Q: What is the target?

A: A putative auto-transporter adhesin head GIN domain-containing protein from Duganella flavida, possibly just one domain of it.

Q: These are the sequences.

Target: MKKLMKAAMLAAVLGSGAHAALAADVTSENRSVDARAVKIELDGVISLKVKQGPTATLTIYGEADALKKVVVEQSGETLHIGTQKMSSFNFGNKRELRAELTLPNLQQLTSSGVGATEMNGFNGDNLRLALDGAGSVKVDAQYRNIDVRLGGVGSMTVNASARGMGSISWQ

Starting minibinder: DPPMRITLVNPDPNTAGPFSKLDKWTAEELEELIDDLSVFADMLRDDPDVADPAHRERVYNAVIELIEMAKEELAKKQ

Where is the site?

A: The binder's first strand pairs with the target strand from M156 to A160. The following binder loop lies against glycine-rich target loops around G133 and G152, and its first helix reaches toward target V114 and K85. All structures and binding effects here are computed, not measured, and may be mistaken.

Q: Binder A16 rests on target G152, and P18 on target D132 and G152. Does binding survive A16→P + P18→E intact?

A: No, it is predicted to weaken greatly. P16 only grazes target G151, E18 keeps just D132, and binder G17 loses its backbone hydrogen bond to G151. Moving the proline may reshape the loop, and glutamate beside aspartate risks repulsion.

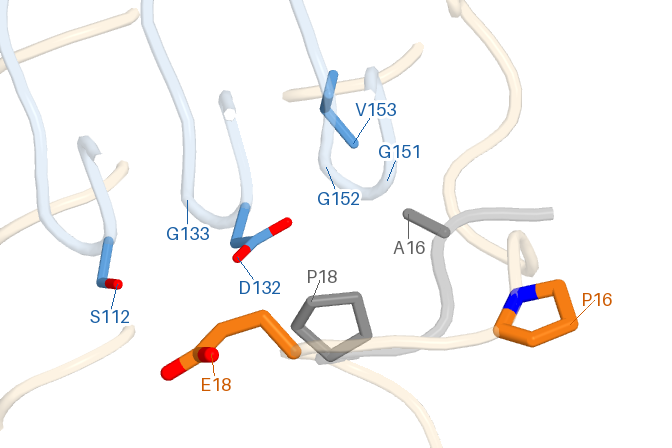
A16→P + P18→E near target D132, G151 and G152, with old side chains gray, new ones orange and target residues blue. Each close-up shows one of several predicted models, with close polar atoms joined by dashes; the discussion ignores those that don't recur across predictions.

Q: Binder F19 packs against target G133 and V153. Is F19→Y tolerated without loss of affinity?

A: Yes, and predicted affinity even improves. Tyrosine keeps both contacts and adds a hydrogen bond to the backbone of target A134, which likely explains the gain. This mutant becomes the parent.

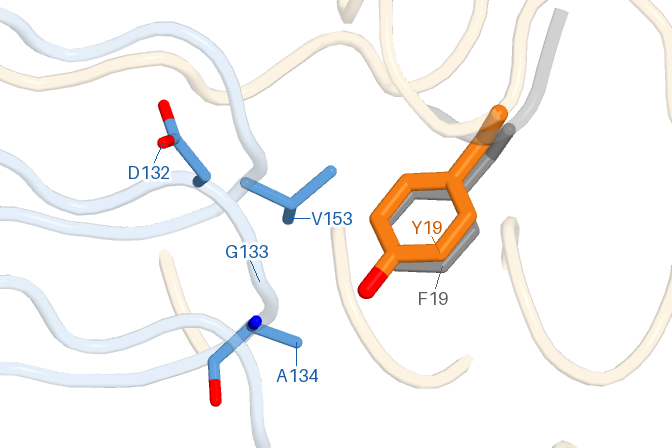
F19→Y beside target G133, A134 and V153.

Q: Binder M4 and I6 pair with the backbone of target A160 and V158. Both touch target I168, and M4 also meets M165. Would M4→G + I6→T make the binder better?

A: Probably not; it looks unchanged, so the parent stays. Both backbone bonds persist, and T6 touches target W170 instead. The pairing seems to matter more here than large hydrophobic side chains.

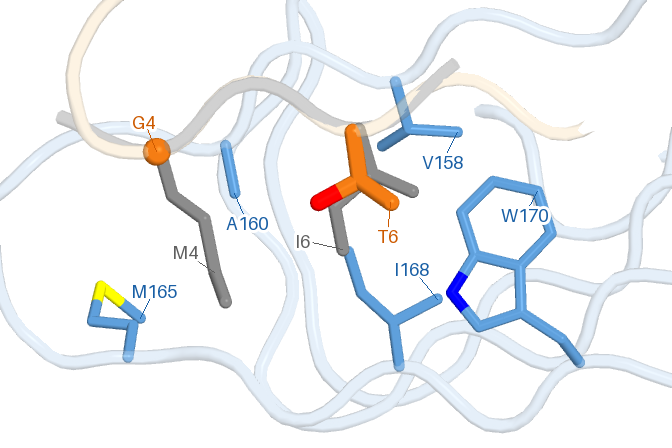
M4→G + I6→T near target V158, A160, I168 and W170.

Q: Binder V59, in the second helix, sits on target G154. Is V59→R expected to be affinity-enhancing or affinity-reducing?

A: Expected to be strongly reducing, and the parent stands. No reliable bound arrangement emerges. A long, charged side chain may not fit where valine lies so close to the target's backbone.

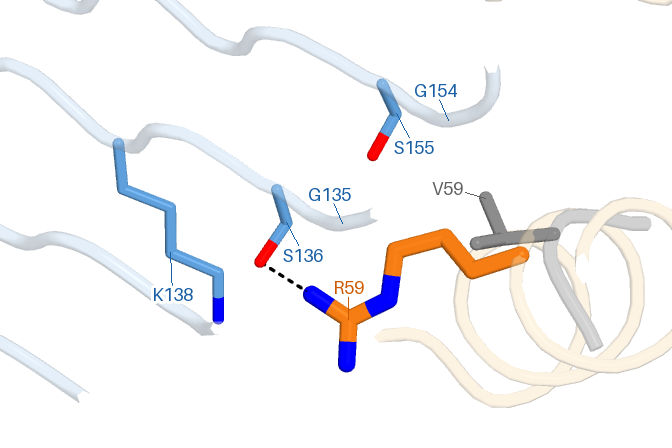
V59→R near target G135, G154 and S155.

Q: Binder E32 touches target K85, while D35 hydrogen-bonds to target S88 and, through its backbone, R95. Does binding survive E32→K + D35→E intact?

A: No, it weakens in the prediction. K32 still meets K85, but E35 loses those bonds and only brushes target M86 to S88. Either the facing positive charges or the lost bonds could be responsible.

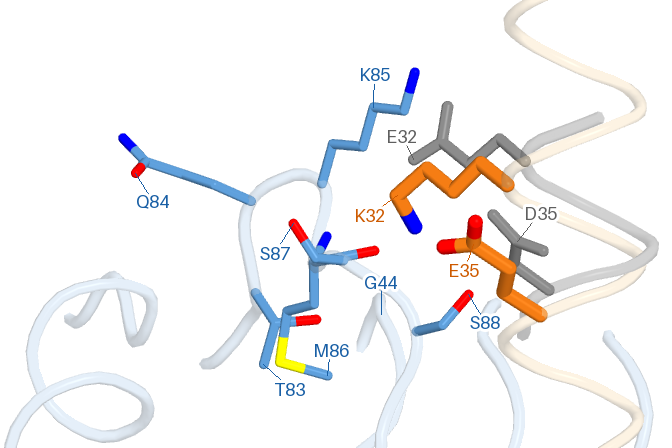
E32→K + D35→E near target K85, S87 and S88.

Q: Binder L8 packs against target V148, L150 and W170, A16 lies on target G152, and A62 skims target V153. Is L8→A + A16→T + A62→K tolerated without loss of affinity?

A: No, much of the predicted affinity is lost. A8 keeps its backbone pairing but packs only against L150, T16 scarcely reaches target G151, and K62 remains marginal. Binder N10 and G17 lose backbone bonds to target G154 and G151. Reduced hydrophobic packing and a disturbed loop are both plausible causes.

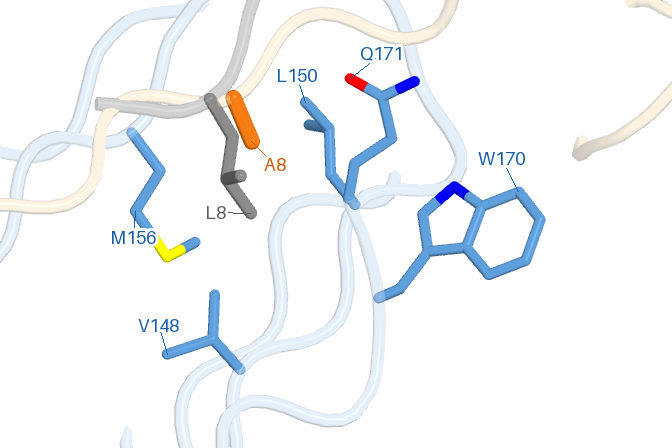
L8→A facing target V148, L150 and W170.

Q: Binder R5 lies across target T157 and N159. Would R5→T make the binder better?

A: Probably not; it looks unchanged, and R5 is kept. Threonine gives up T157 but hydrogen-bonds to N159, apparently an even trade.

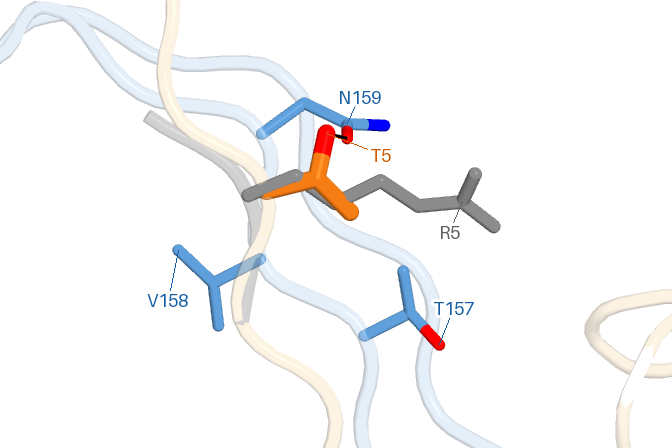
R5→T beside target T157 and N159.

Q: Binder I6 pairs with target V158 and touches I168, and V39 contacts target V45 and R95. Is I6→T + V39→I expected to be affinity-enhancing or affinity-reducing?

A: Expected to be neither, so the parent remains. T6 again keeps the pairing and shifts to target W170, while I39 has the same partners as valine. The extra methyl group seems to add little.

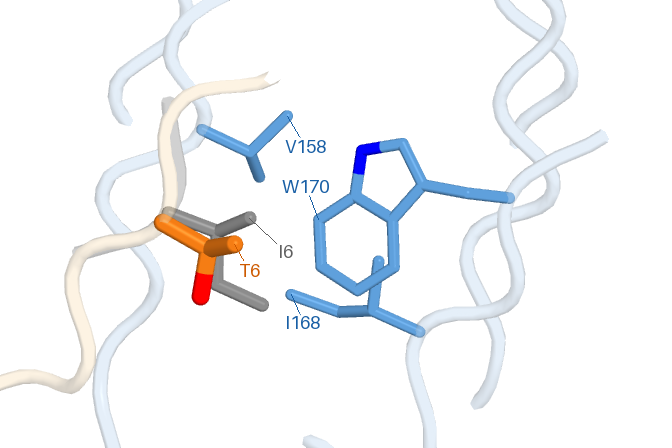
I6→T near target V158, I168 and W170.

Q: Binder E32 touches target K85, and A51 is at the fringe of target S136, K138 and S155. Does binding survive E32→D + A51→S intact?

A: No, modelled binding weakens. Yet D32 forms a salt bridge with K85, and S51 a hydrogen bond with S155. These contacts do not explain the loss.

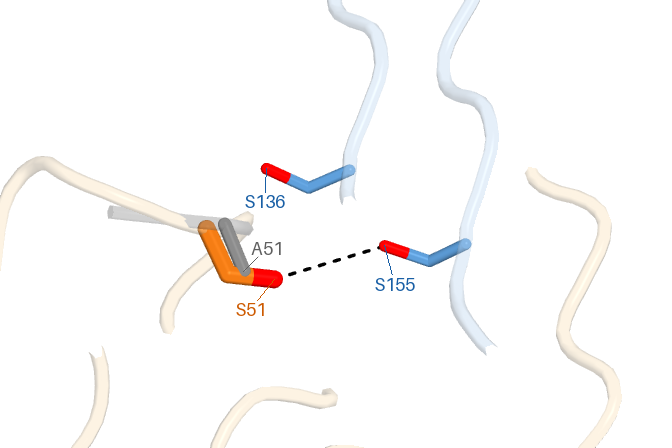
A51→S near target S136 and S155.

Q: Binder P18 rests on target D132, G151 and G152, and F40 covers target V114, G115, A134 and G135. Is P18→L + F40→E tolerated without loss of affinity?

A: No, predicted affinity falls sharply, and the complex cannot be modelled with confidence. Losing proline may loosen the loop, while glutamate would put a charge on a largely nonpolar patch. Their effects cannot be separated.

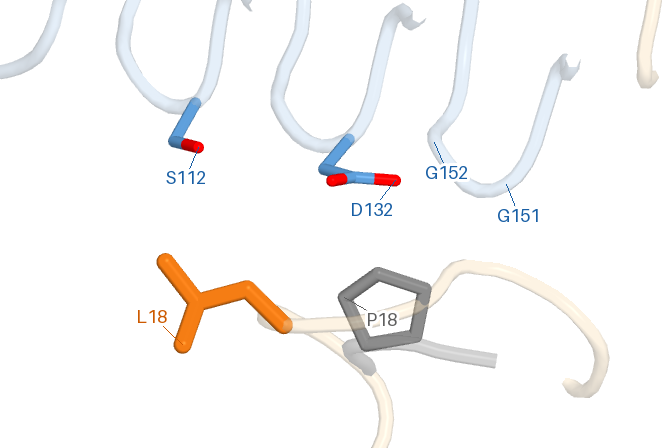
P18→L near target D132, G151 and G152.

Q: Binder I6 touches target I168, L8 meets target V148, L150 and W170, and V39 meets target V45 and R95. Would I6→T + L8→I + V39→I make the binder better?

A: Probably, yes, and all three changes enter the parent. T6 and I8 keep their backbone pairing and both touch W170, with I8 retaining L150 but not V148. I39 adds target K94, and binder L37 reaches target V114.

The other two changes were neutral together, which points to L8→I, at least in their company. Isoleucine's branching favors strands, and it supplies hydrophobic bulk that alanine lacks.

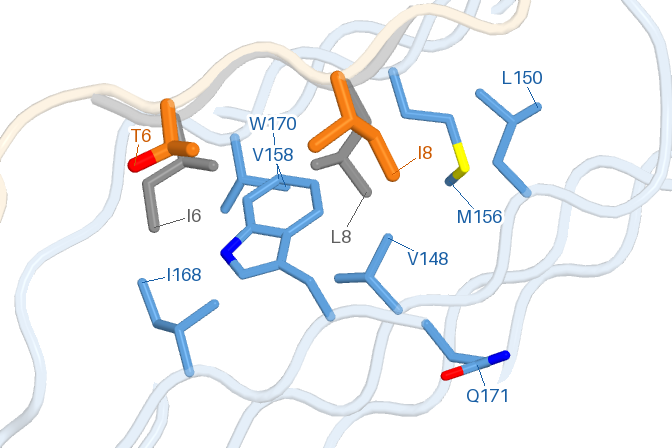
I6→T + L8→I near target L150, V158 and W170.

Q: Binder T6 touches target W170, and Y19 lies on target G133, A134 and V153, bonding to the A134 backbone. Is T6→I + Y19→F expected to be affinity-enhancing or affinity-reducing?

A: Expected to be reducing, so neither reversal is kept. I6 returns to target I168, and F19 loses A134. The missing hydroxyl is the likelier cause, since adding it helped on its own.

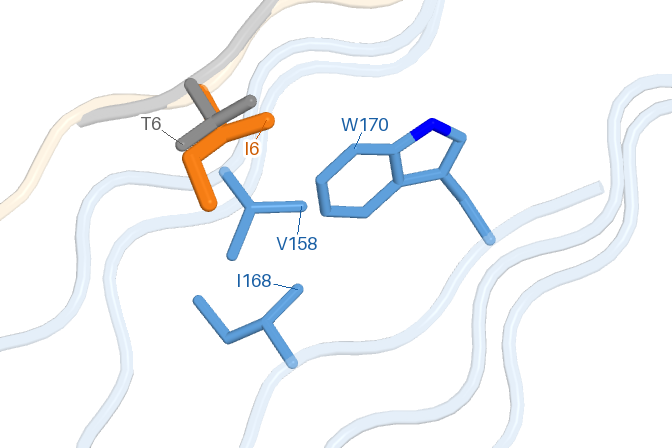
T6→I near target V158, I168 and W170.

Q: Binder L37 packs against target V114, and V63 just reaches target V153. Does binding survive L37→Q + V63→Y intact?

A: No, it is predicted to weaken greatly, with no dependable placement of the binder. Glutamine makes a hydrophobic contact polar, and tyrosine may crowd the interface or the binder's own helices.

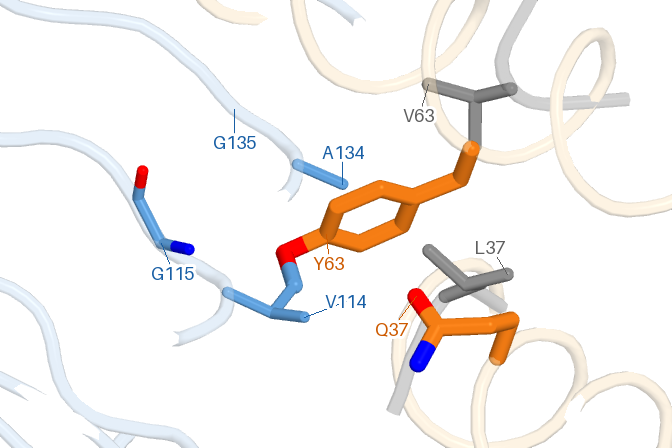
L37→Q + V63→Y near target V114, A134 and G135.

Q: Binder D35 now only brushes target S87 and K94, while L37 sits on target V114. Is D35→G + L37→M tolerated without loss of affinity?

A: No, the computed loss is large. G35 grazes target F91, and M37 keeps V114 and adds A134, but binder D36 loses V114 and F40 loses target S136. Glycine could destabilize the helix, or methionine could shift its seating.

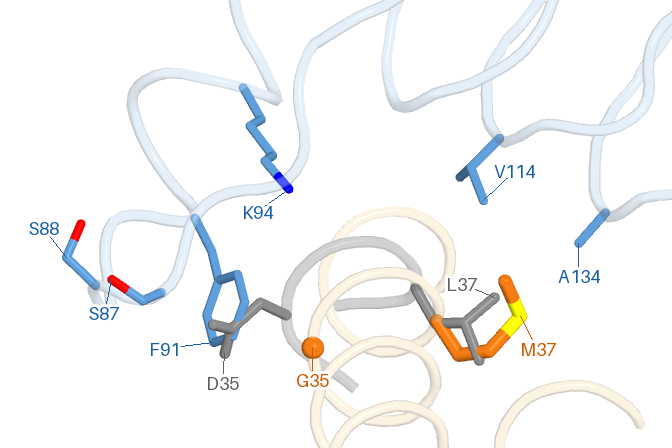
D35→G + L37→M near target S87, F91, V114 and A134.

Q: Binder M4 pairs with target A160, and D36 touches target V45 and V114 and forms a salt bridge with K94. Would M4→G + D36→G make the binder better?

A: Probably, yes, and this becomes the parent. G4 keeps the pairing, while G36 loses the salt bridge and hardly contacts the valines. Binder M43 gains target E96 and L66 gains target V153, though F40 leaves V114 and D42 loses its salt bridge to target R95.

Removing an acid beside the valines may let the helices settle differently. M4→G was part of a neutral mutant earlier, which hints at D36→G without isolating it.

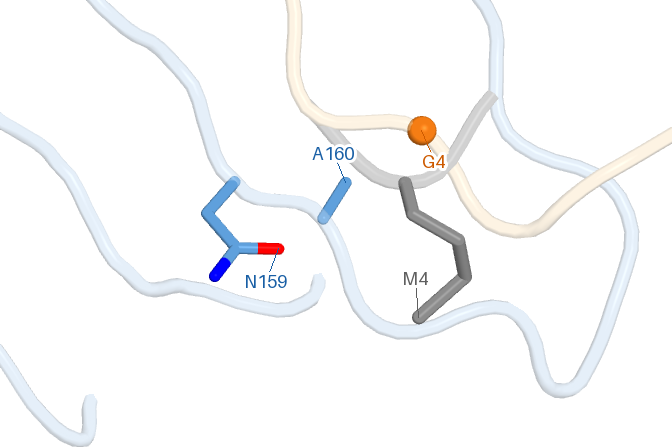
M4→G beside target N159 and A160.

Q: The backbone of binder V50 hydrogen-bonds to target S136. Is V50→F expected to be affinity-enhancing or affinity-reducing?

A: Expected to be strongly reducing. F50 touches target A116, but the S136 bond disappears, as does binder D49's backbone bond to target K138. Binder F40 and L66 also lose target S136 and V153. The ring probably displaces this loop.

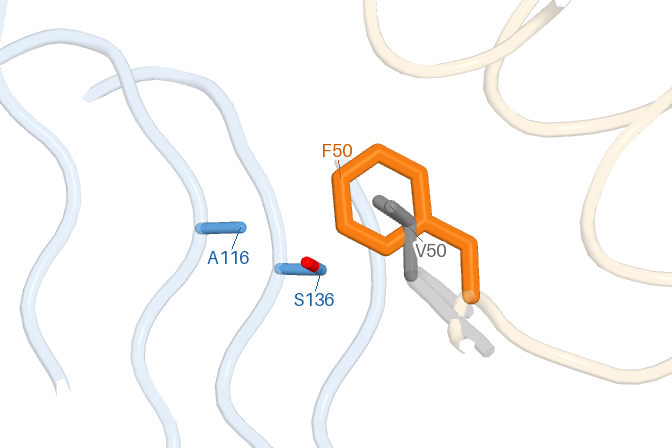
V50→F near target A116 and S136.

Q: Which design is best overall?

A: The last parent, carrying M4→G + I6→T + L8→I + F19→Y + D36→G + V39→I. It is predicted to bind far better than the start, with a confidently modelled interface.

Final sequence: DPPGRTTIVNPDPNTAGPYSKLDKWTAEELEELIDGLSIFADMLRDDPDVADPAHRERVYNAVIELIEMAKEELAKKQ

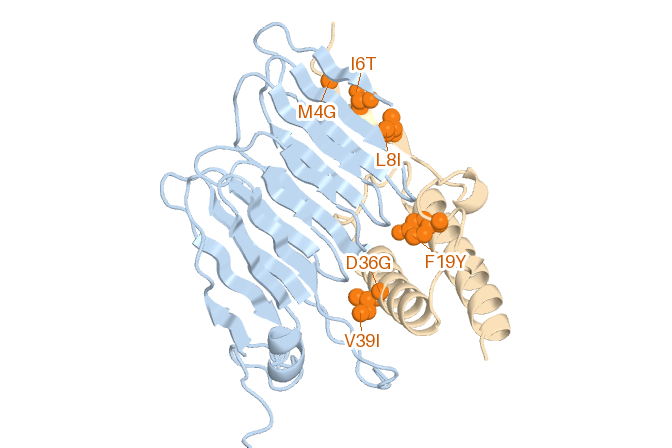
The whole final complex, with the target pale blue, the binder pale orange and changed side chains as orange spheres.

Q: What does this target want from a binder?

A: The predictions favor a strand paired with target M156 to A160. Small side chains suffice at binder positions 4 and 6, while position 8 suits a branched hydrophobic residue against target L150 and W170. In the loop, they favor keeping N10, A16, G17 and P18 against the target's glycine-rich turns, and tyrosine at 19 to bond with target A134.

They also favor hydrophobic L37 and F40 around target V114 and G115, compact valines at 50 and 59, and perhaps glycine at 36. They disfavor bulk at 50 and a long charged residue at 59. Less certainly, since those changes came in combinations, they disfavor replacing P18, altering E32 or D35, and making 37 or 40 polar. An added hydrogen bond or salt bridge does not by itself ensure better predicted binding.